# Side-chain chemistry at a nanobody interface with YusV

A site that mixes exposed hydrocarbon with charged groups poses two problems: a binder must cover the nonpolar surface closely, and give any polar group it buries a partner. Here that site lies on YusV, a probable siderophore transport system ATP-binding protein from Bacillales. All structures and binding effects below, however plausible, are computed predictions rather than measurements.

Target sequence: MLEVKDIEVSYDGITNVVDHVSFSIDRPALVGILGPNGAGKSTLIKGMLKLIPSKGELFFRGQPLKKMQKEVAYVEQKSAIDYTFPITVRECVSLGLYPKLRLMQKLTKKHWQQVDAALEKVKMVEYKNRQIGELSGGQFQRVLIARTLVQEASLIFLDEPFVGIDATSEKIIMDILRSFRDEGKMIMIVHHDLGKVDHYFDEIIMMDKKLIAYGPTKETFVQSNIIGTYGAALGLGVL

Starting nanobody: QVQLQESGGGLVQAGGSLRLSCAASGNFLLFLVMGWYRQAPGKEREFVAAIFVDGDAKYADSVKGRFTISRDNAKNTVYLQMNSLKPEDTAVYYCASLLAPYWGQGTQVTVSS

Folding the sequences together gives this model.
């Protein structure tokens, strides 16, 4: 279903921030990308999606990324977004429709109904005319999920979507992401906190510039792999 | 693969005009909303203007009626026409994308009294 082959990213041409990462996932899943700070987790996503210069390739459902760009959604880390931008919640969500529309197309009443329906699924419809800068981090993350809903993407990448959000927003978002998986979608999540890994993810990828381990969470999220991934960063010896 | 390149800055007398350009390269879906921000020395970066892929535009109150944002989707280029310039408009002007916030390197605009 997803094949990732030899992803390599170097900003200086000398030091690999992501070093020959390869893996495959054969069914729809909620997949966690785990590793210490500076492990290259976000860089791996950007390299896979060719948002930065990179070597290697991504195939989804047997097709190269170049032929699947409209089916891919990328939700960047919230802290990278400028909240001073005067855009309403409804306008922000509506942008998710454009991957599958003609340029300059005016949105129809049906399109705006799809936007409102997505906002209802994330419990944000009463905020539709609010500016995004007025939202909490959890509310804004829900708006970004609604934008993904209207795109109808099949492969979804989220960069640290749970950082700084309330428990209510976390539950709403997780319920939607599990629904996406159950519909046959692939969801890849960069995540730093180890406390809820079993709760969140069906499969995990553990890395520190290189791939350390990957597979089903129950089989992969074990002490030896955790020490192999985090041991140097935590100051733990290897026995 | 994502690159935003500003041009058109310079020195101009108060009351004069300048036209800034921002050429964007990369995936079109990153440029559905494009805009301009500015940062004067010792101040925080502030919003100036934005334009949606359908041509709808938004402006900061301080520039309404004086600045016009436009875009050419075929060239993936955004323009800022700045008229009736004031010394308070002196700043580095940055092109930006909202959906995946990428920033250009900036172009200096200096308005002399």
């Amino acid at each position: 279903m997803l094949e990732v082959k030899d992803i390599e990213v170097s900003y200086d041409g000398i030091t690999n921030v992501v070093d020959h990462v390869s893996f495959s996932i054969d069914r729809p899943a909620l997949v966690g990308i785990l590793g210490p700070n500076g492990a290259g987790k976000s860089t791996l996503i950007k390299g896979m999606l060719k948002l930065i210069p990179s070597k290697g390739e991504l195939f989804f459902r047997g097709q190269p990324l170049k032929k699947m760009q409209k089916e891919v959604a990328y939700v960047e880390q919230k802290s990278a977004i400028d909240y001073t931008f005067p855009i309403t919640v409804r306008e922000c969500v509506s942008l998710g429709l454009y991957p599958k529309l003609r340029l300059m197309q005016k949105l129809t009443k049906k399109h705006w109904q799809q936007v409102d329906a997505a906002l209802e699924k994330v419990k944000m419809v009463e905020y539709k005319n609010r500016q995004i800068g007025e939202l909490s981090g959890g509310q804004f993350q829900r708006v970004l999920i609604a934008r993904t809903l209207v795109q109808e993407a099949s492969l979804i990448f989220l960069d640290e979507p749970f950082v700084g959000i309330d428990a209510t927003s976390e539950k709403i978002i997780m319920d939607i992401l599990r629904s996406f998986r159950d519909e046959g979608k692939m969801i890849m999540i960069v995540h730093h906190d180890l406390g809820k890994v079993d709760h969140y993810f069906d499969e995990i990828i553990m890395m520190d510039k290189k791939l350390i381990a990957y597979g089903p969470t129950k089989e992969t999220f074990v002490q030896s792999n955790i020490i192999g991934t985090y041991g140097a960063a935590l100051g733990l010896g290897v026995l | 693969q994502v690159q935003l390149q500003e041009s058109g800055g310079g020195l101009v007398q108060a009351g004069g005009s300048l036209r800034l350009s921002c050429a964007a390269s990369g995936n079109f879906l990153l440029f559905l909303v494009m805009g301009w921000y500015r940062q004067a020395p010792g101040k925080e970066r502030e919003f100036v203007a934005a334009i949606f892929v359908d041509g709808d535009a938004k402006y900061a109150d301080s520039v309404k009626g004086r600045f016009t944002i436009s875009r050419d989707n075929a060239k993936n280029t955004v323009y800022l026409q700045m008229n009736s310039l004031k010394p308070e408009d002196t700043a580095v002007y940055y092109c930006a994308s909202l959906l995946a916030p990428y920033w250009g390197q900036g172009t200096q605009v200096t308005v002399s009294s």

Numbering is sequential along each chain, not by an antibody scheme. Every mutation is in the binder, and each round is compared with the best design so far.

## Round 1: Phe52→Leu

Phe52→Leu in CDR2 leaves the modelled interaction about as strong as before. The ring lies against target Ile87, Glu91 and Leu95, whereas leucine reaches only Glu91. A new hydrogen bond from binder Tyr37 to target Thr84 may offset the loss. The starting design stays.

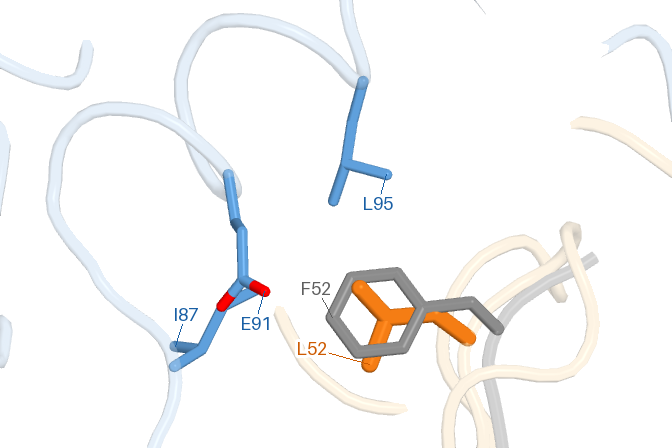
Phe52→Leu beside target Ile87, Glu91 and Leu95, with the old side chain gray, the new one orange and target residues blue. The close-ups each come from a single predicted structure, whose polar contacts are dashed; the text counts only contacts that most of the models share.

## Round 2: Leu29→Pro/Leu30→Glu

With Leu29→Pro/Leu30→Glu in CDR1, the modelled interaction hardly changes. The leucines touch target Pro99 and Leu51, respectively, and neither replacement makes a lasting contact, suggesting that these leucines contribute little. The pair is not kept.

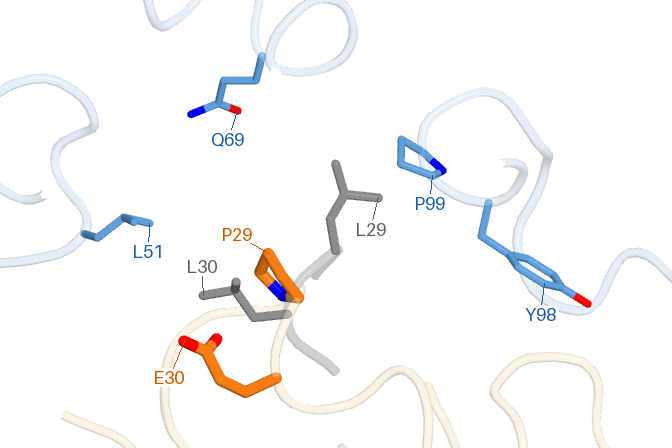
Leu29→Pro/Leu30→Glu near target Leu51, Gln69, Tyr98 and Pro99.

## Round 3: Leu32→Phe

Leu32→Phe in CDR1 makes no appreciable difference to the modelled interaction. The side chain keeps target Tyr98 and trades Leu95 for Pro99. Binder Asp54 gains a hydrogen bond to target Tyr98, while binder Phe28 and Phe52 each lose a contact. Gains and losses appear to cancel, and leucine stays.

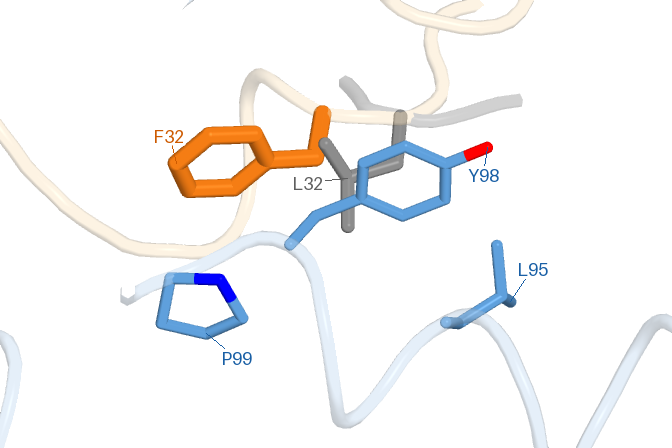
Leu32→Phe with target Leu95, Tyr98 and Pro99.

## Round 4: Phe52→Ser/Leu99→Gly

The modelled interaction gets weaker with Phe52→Ser/Leu99→Gly, and no reliable binding arrangement emerges. The pair removes the CDR2 ring and a CDR3 leucine that only grazes target Leu95 and Arg147. Lost nonpolar bulk or glycine's flexibility could be responsible. Both mutations are dropped.

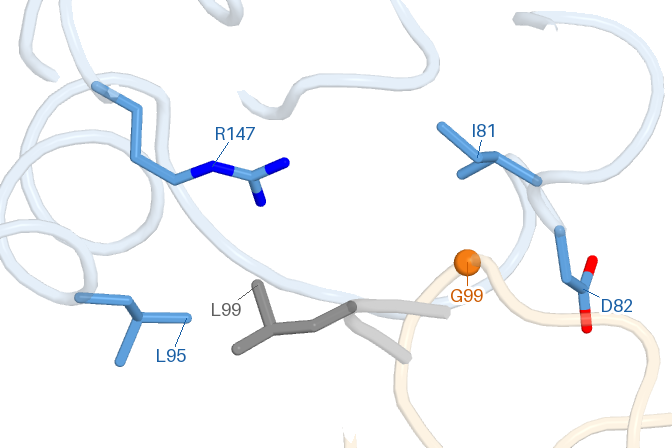
Leu99→Gly, laid onto the earlier design's pose, near target Ile81, Asp82, Leu95 and Arg147.

## Round 5: Leu29→Asn/Leu99→Met

Leu29→Asn/Leu99→Met makes the modelled interaction stronger. Asn29 still touches target Pro99. Where leucine scarcely reached the surface, Met99 nestles among target Ile81, Ile87, Leu95 and Ile132, a plausible fit for its long, flexible chain. Binder Pro101 also gains contact with target Glu76. Both mutations carry forward, though this round cannot divide the credit.

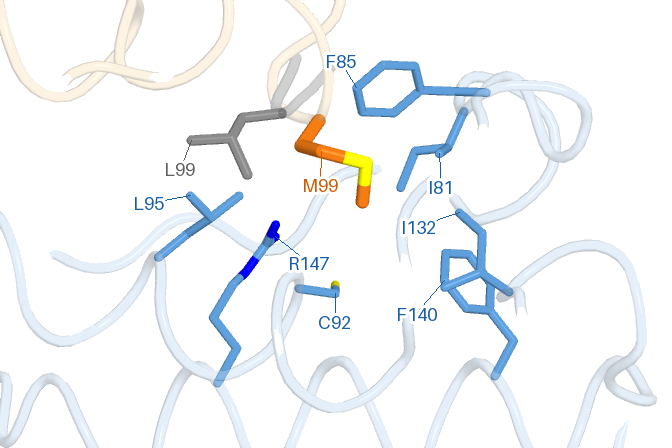
Leu99→Met among target Ile81, Phe85, Cys92, Leu95, Ile132, Phe140 and Arg147.

## Round 6: Lys58→Arg

After Lys58→Arg in CDR2, the modelled interaction gets stronger. Both residues form a salt bridge with target Glu91 and a hydrogen bond to the backbone of target Pro86. No new contact explains the gain, although arginine's broad guanidinium group may serve both partners more easily. Arg58 is retained.

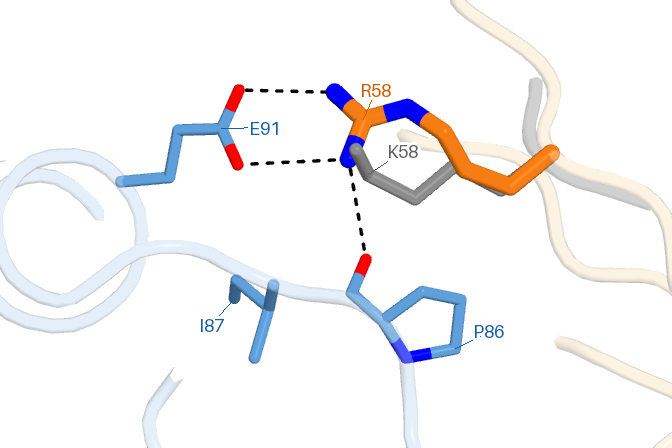
Lys58→Arg beside target Pro86, Ile87 and Glu91.

## Round 7: Asn29→Leu

Reverting with Asn29→Leu weakens the modelled interaction. Either side chain touches target Pro99, so the contacts do not explain the difference. Asparagine is evidently useful in this background, perhaps through its effect on CDR1 shape, and it stays.

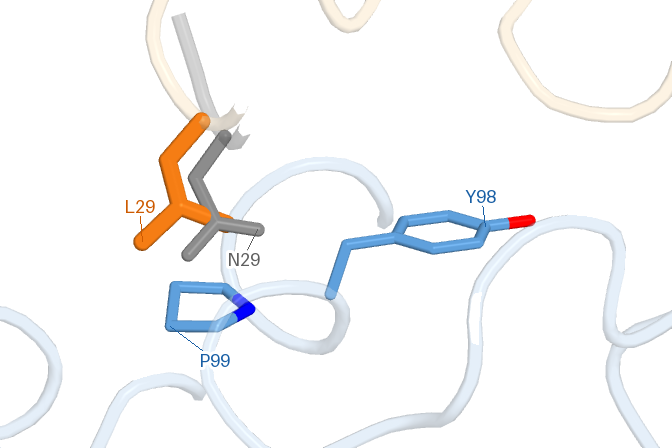
Asn29→Leu near target Tyr98 and Pro99.

## Round 8: Val33→Phe/Val53→Ile

Val33→Phe/Val53→Ile makes the modelled interaction much weaker. In CDR1, Phe33 adds target Ile87 to valine's partners, Phe85 and Leu95. In CDR2, residue 53 shifts from target Tyr98 to Leu103. Meanwhile binder Met99 loses target Ile81 and Ile87, and binder Leu32 loses target Leu95. The added bulk may crowd out these neighbours, and both valines remain.

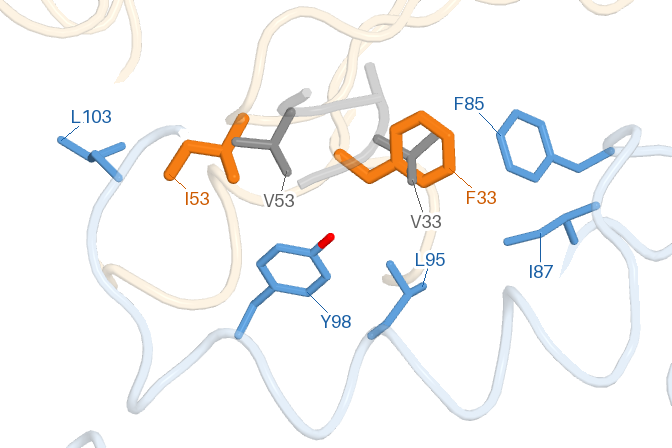
Val33→Phe/Val53→Ile with target Phe85, Ile87, Leu95, Tyr98 and Leu103.

## Round 9: Phe52→Tyr/Tyr102→Arg

With Phe52→Tyr/Tyr102→Arg, the modelled interaction gets far weaker, and the binder cannot be placed with confidence. Phe52 here rests on target Phe85, Ile87 and Leu95, where a hydroxyl may find no partner. The CDR3 mutation replaces a tyrosine that hydrogen-bonds to target Glu76. Either could be responsible, and neither is kept.

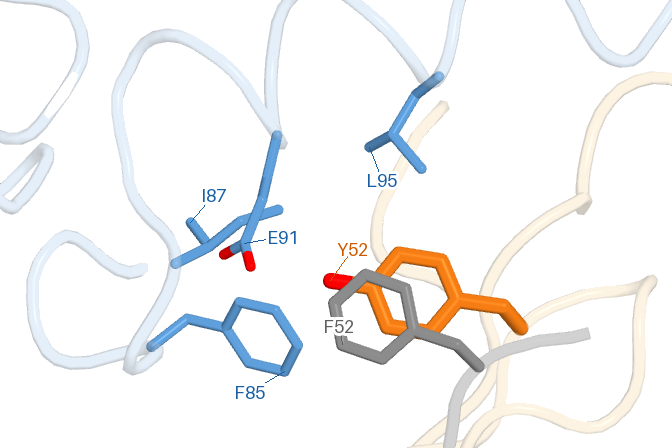
Phe52→Tyr near target Phe85, Ile87, Glu91 and Leu95.

## Round 10: Leu98→Met

Leu98→Met in CDR3 strengthens the modelled interaction. Target Phe85 is the sole partner before and after, so the gain may reflect a better fit against that ring. This becomes the best design so far.

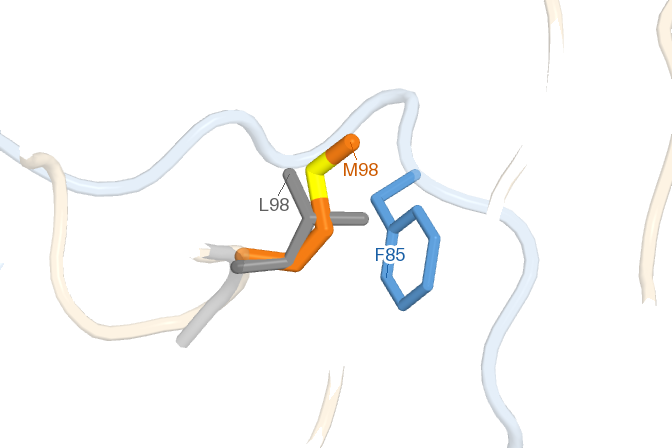
Leu98→Met beside target Phe85.

## Round 11: Met98→Lys/Pro101→Arg

The modelled interaction gets much weaker with Met98→Lys/Pro101→Arg. Both new CDR3 residues form salt bridges with target Glu76, but Lys98 abandons target Phe85 and Arg101 approaches the like charge of target Lys46. Binder Phe52 also loses target Phe85, and binder Met99 loses target Ile132 and Phe140. The ion pairs apparently cannot repay these costs, and the mutations are discarded.

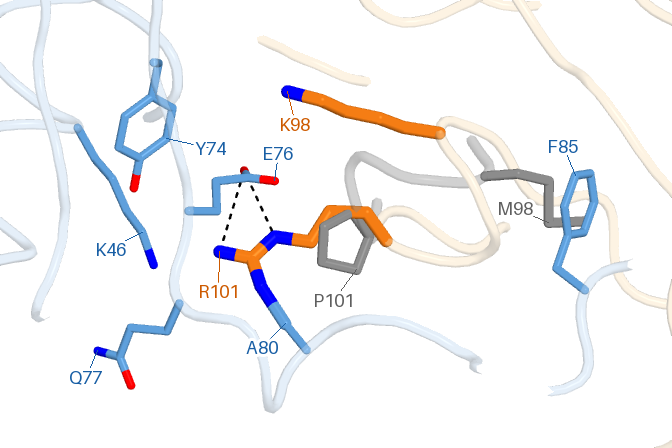
Met98→Lys/Pro101→Arg with target Lys46, Tyr74, Glu76, Gln77, Ala80 and Phe85.

## Round 12: Phe52→Met/Arg58→Ile

Phe52→Met/Arg58→Ile sharply weakens the modelled interaction, leaving no dependable pose. Isoleucine cannot reproduce arginine's bonds to target Glu91 and the Pro86 backbone, and methionine lacks the ring that meets target Phe85 and Ile87. The two effects cannot be separated, and neither mutation carries forward.

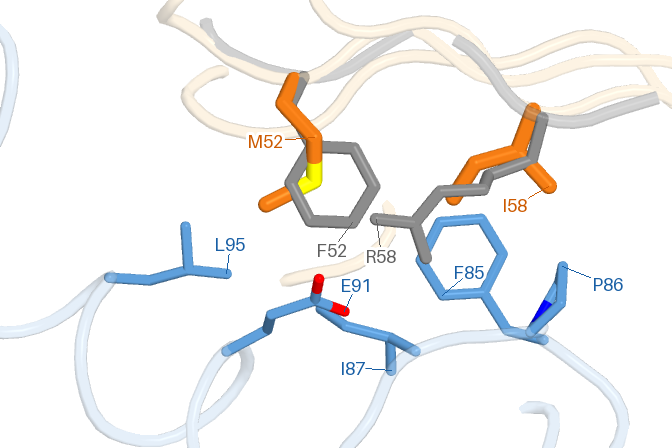
Phe52→Met/Arg58→Ile near target Phe85, Pro86, Ile87, Glu91 and Leu95.

## Round 13: Asn29→Ser/Phe52→Leu

Under Asn29→Ser/Phe52→Leu, the modelled interaction gets weaker. Ser29 keeps target Pro99, but Leu52 only brushes target Phe85 and misses Ile87. Binder Met99 loses target Ile87 and Phe140. Since Leu52 was tolerated in round 1, the cost may come from serine or from the altered background. The pair is set aside.

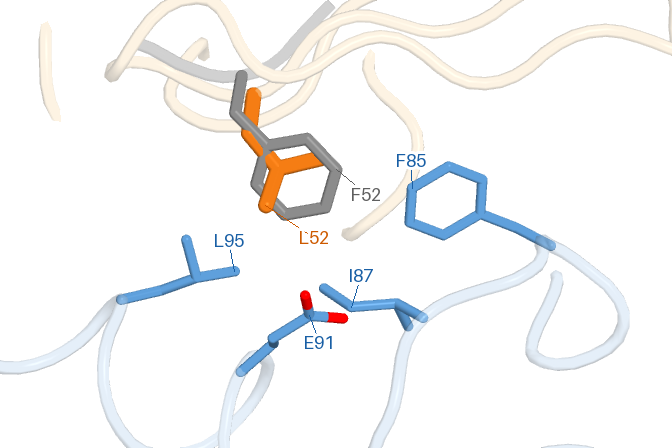
Phe52→Leu beside target Phe85, Ile87, Glu91 and Leu95.

## Round 14: Leu32→Met/Pro101→Ser

Leu32→Met/Pro101→Ser leaves the modelled interaction essentially unchanged. Met32 keeps target Tyr98 but loses Leu95, and Ser101 replaces proline's packing against target Glu76 and Ala80 with a hydrogen bond to Glu76. Further new hydrogen bonds may balance the loss of target Phe85 by binder Phe52 and Met98. Neither mutation is adopted.

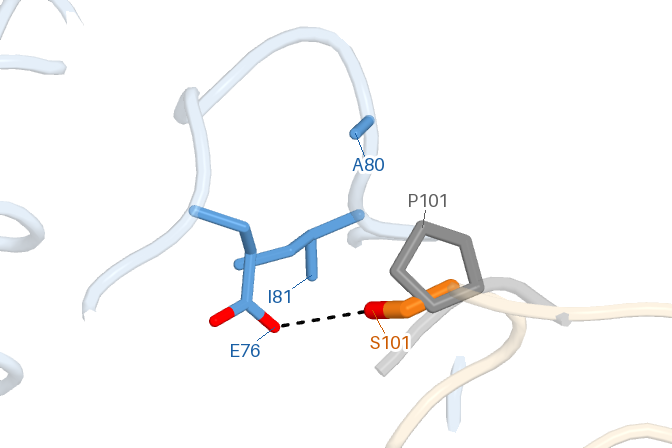
Pro101→Ser with target Glu76, Ala80 and Ile81.

## Round 15: Val33→Lys

Val33→Lys alone makes the modelled interaction far weaker, with no credible docking position. Valine sits against target Phe85 and Leu95. Lysine would probably force a long, charged chain into this nonpolar space, near target Arg147. Valine is retained.

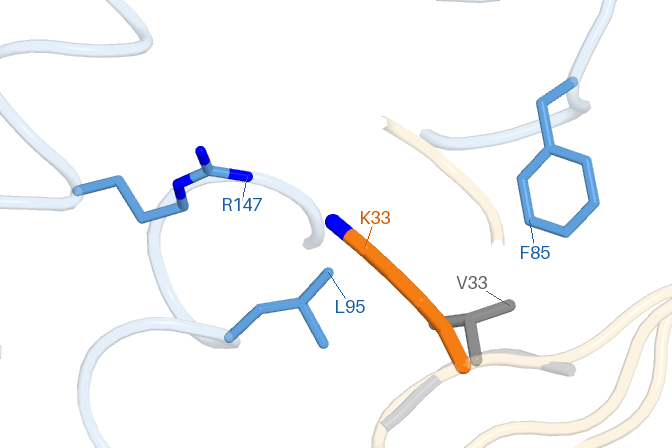
Val33→Lys near target Phe85, Leu95 and Arg147.

## Round 16: Asn27→Arg/Met98→Ile

The modelled interaction gets stronger with Asn27→Arg/Met98→Ile. In CDR1, Arg27 keeps asparagine's hydrogen bond to target Gln69, lies against that residue, and adds a bond to the target Leu49 backbone. Ile98 stays on target Phe85, although binder Met99 loses target Ile132 and Phe140. Both mutations carry forward.

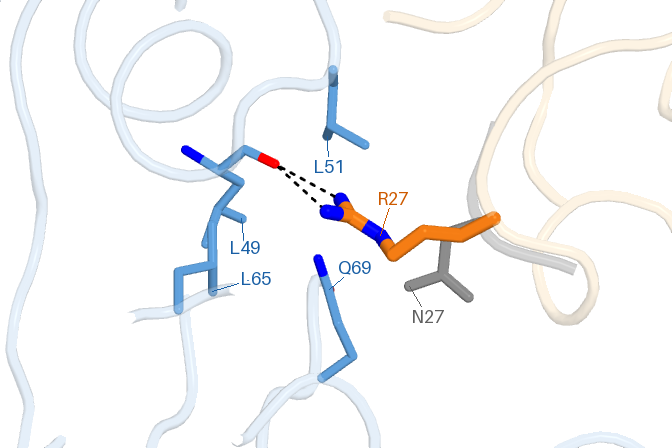
Asn27→Arg with target Leu49, Leu51, Leu65 and Gln69.

## Round 17: Arg27→Asn

Arg27→Asn has little effect on the modelled interaction. Both hydrogen bonds disappear, and asparagine only skims target Gln69. This suggests that those bonds add little and that Ile98 supplies much of the preceding gain. Arg27 stays in place.

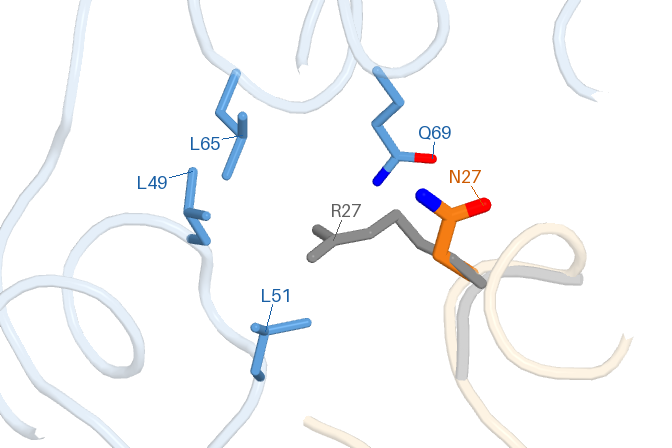
Arg27→Asn beside target Leu49, Leu51, Leu65 and Gln69.

## The final design

The best design overall comes from round 16 and carries Asn27→Arg/Leu29→Asn/Lys58→Arg/Leu98→Ile/Leu99→Met. Its interface is confidently predicted, and its modelled interaction is far stronger than that of the starting nanobody.

Final nanobody: QVQLQESGGGLVQAGGSLRLSCAASGRFNLFLVMGWYRQAPGKEREFVAAIFVDGDARYADSVKGRFTISRDNAKNTVYLQMNSLKPEDTAVYYCASIMAPYWGQGTQVTVSS

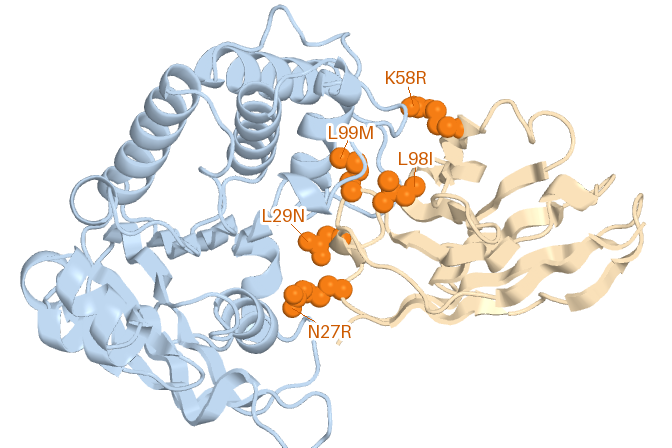
The final complex, with the target pale blue, the binder pale orange and side chains that differ from the start as orange spheres.

## What this target wants from a binder

The predictions favor close nonpolar coverage of target Ile81, Phe85, Ile87 and Leu95. On the binder, that means a small hydrophobic residue at 33, phenylalanine at 52, isoleucine or methionine over leucine at 98, and probably methionine at 99. Framework Phe47 adds to this coverage, while framework Tyr37 hydrogen-bonds to target Asp82.

At the margins, the predictions favor arginine at binder position 58, pairing with target Glu91 and the Pro86 backbone, and asparagine over leucine at 29. Binder positions 27, 30, 32 and 101 appear more tolerant.

They disfavor lysine at binder position 33 and, on the evidence of paired mutations, extra bulk at 33 and 53, polar replacements at 52, and trading packing on target Phe85 for salt bridges to Glu76. Added contacts alone do not assure a stronger modelled interaction, especially when neighbouring side chains lose theirs.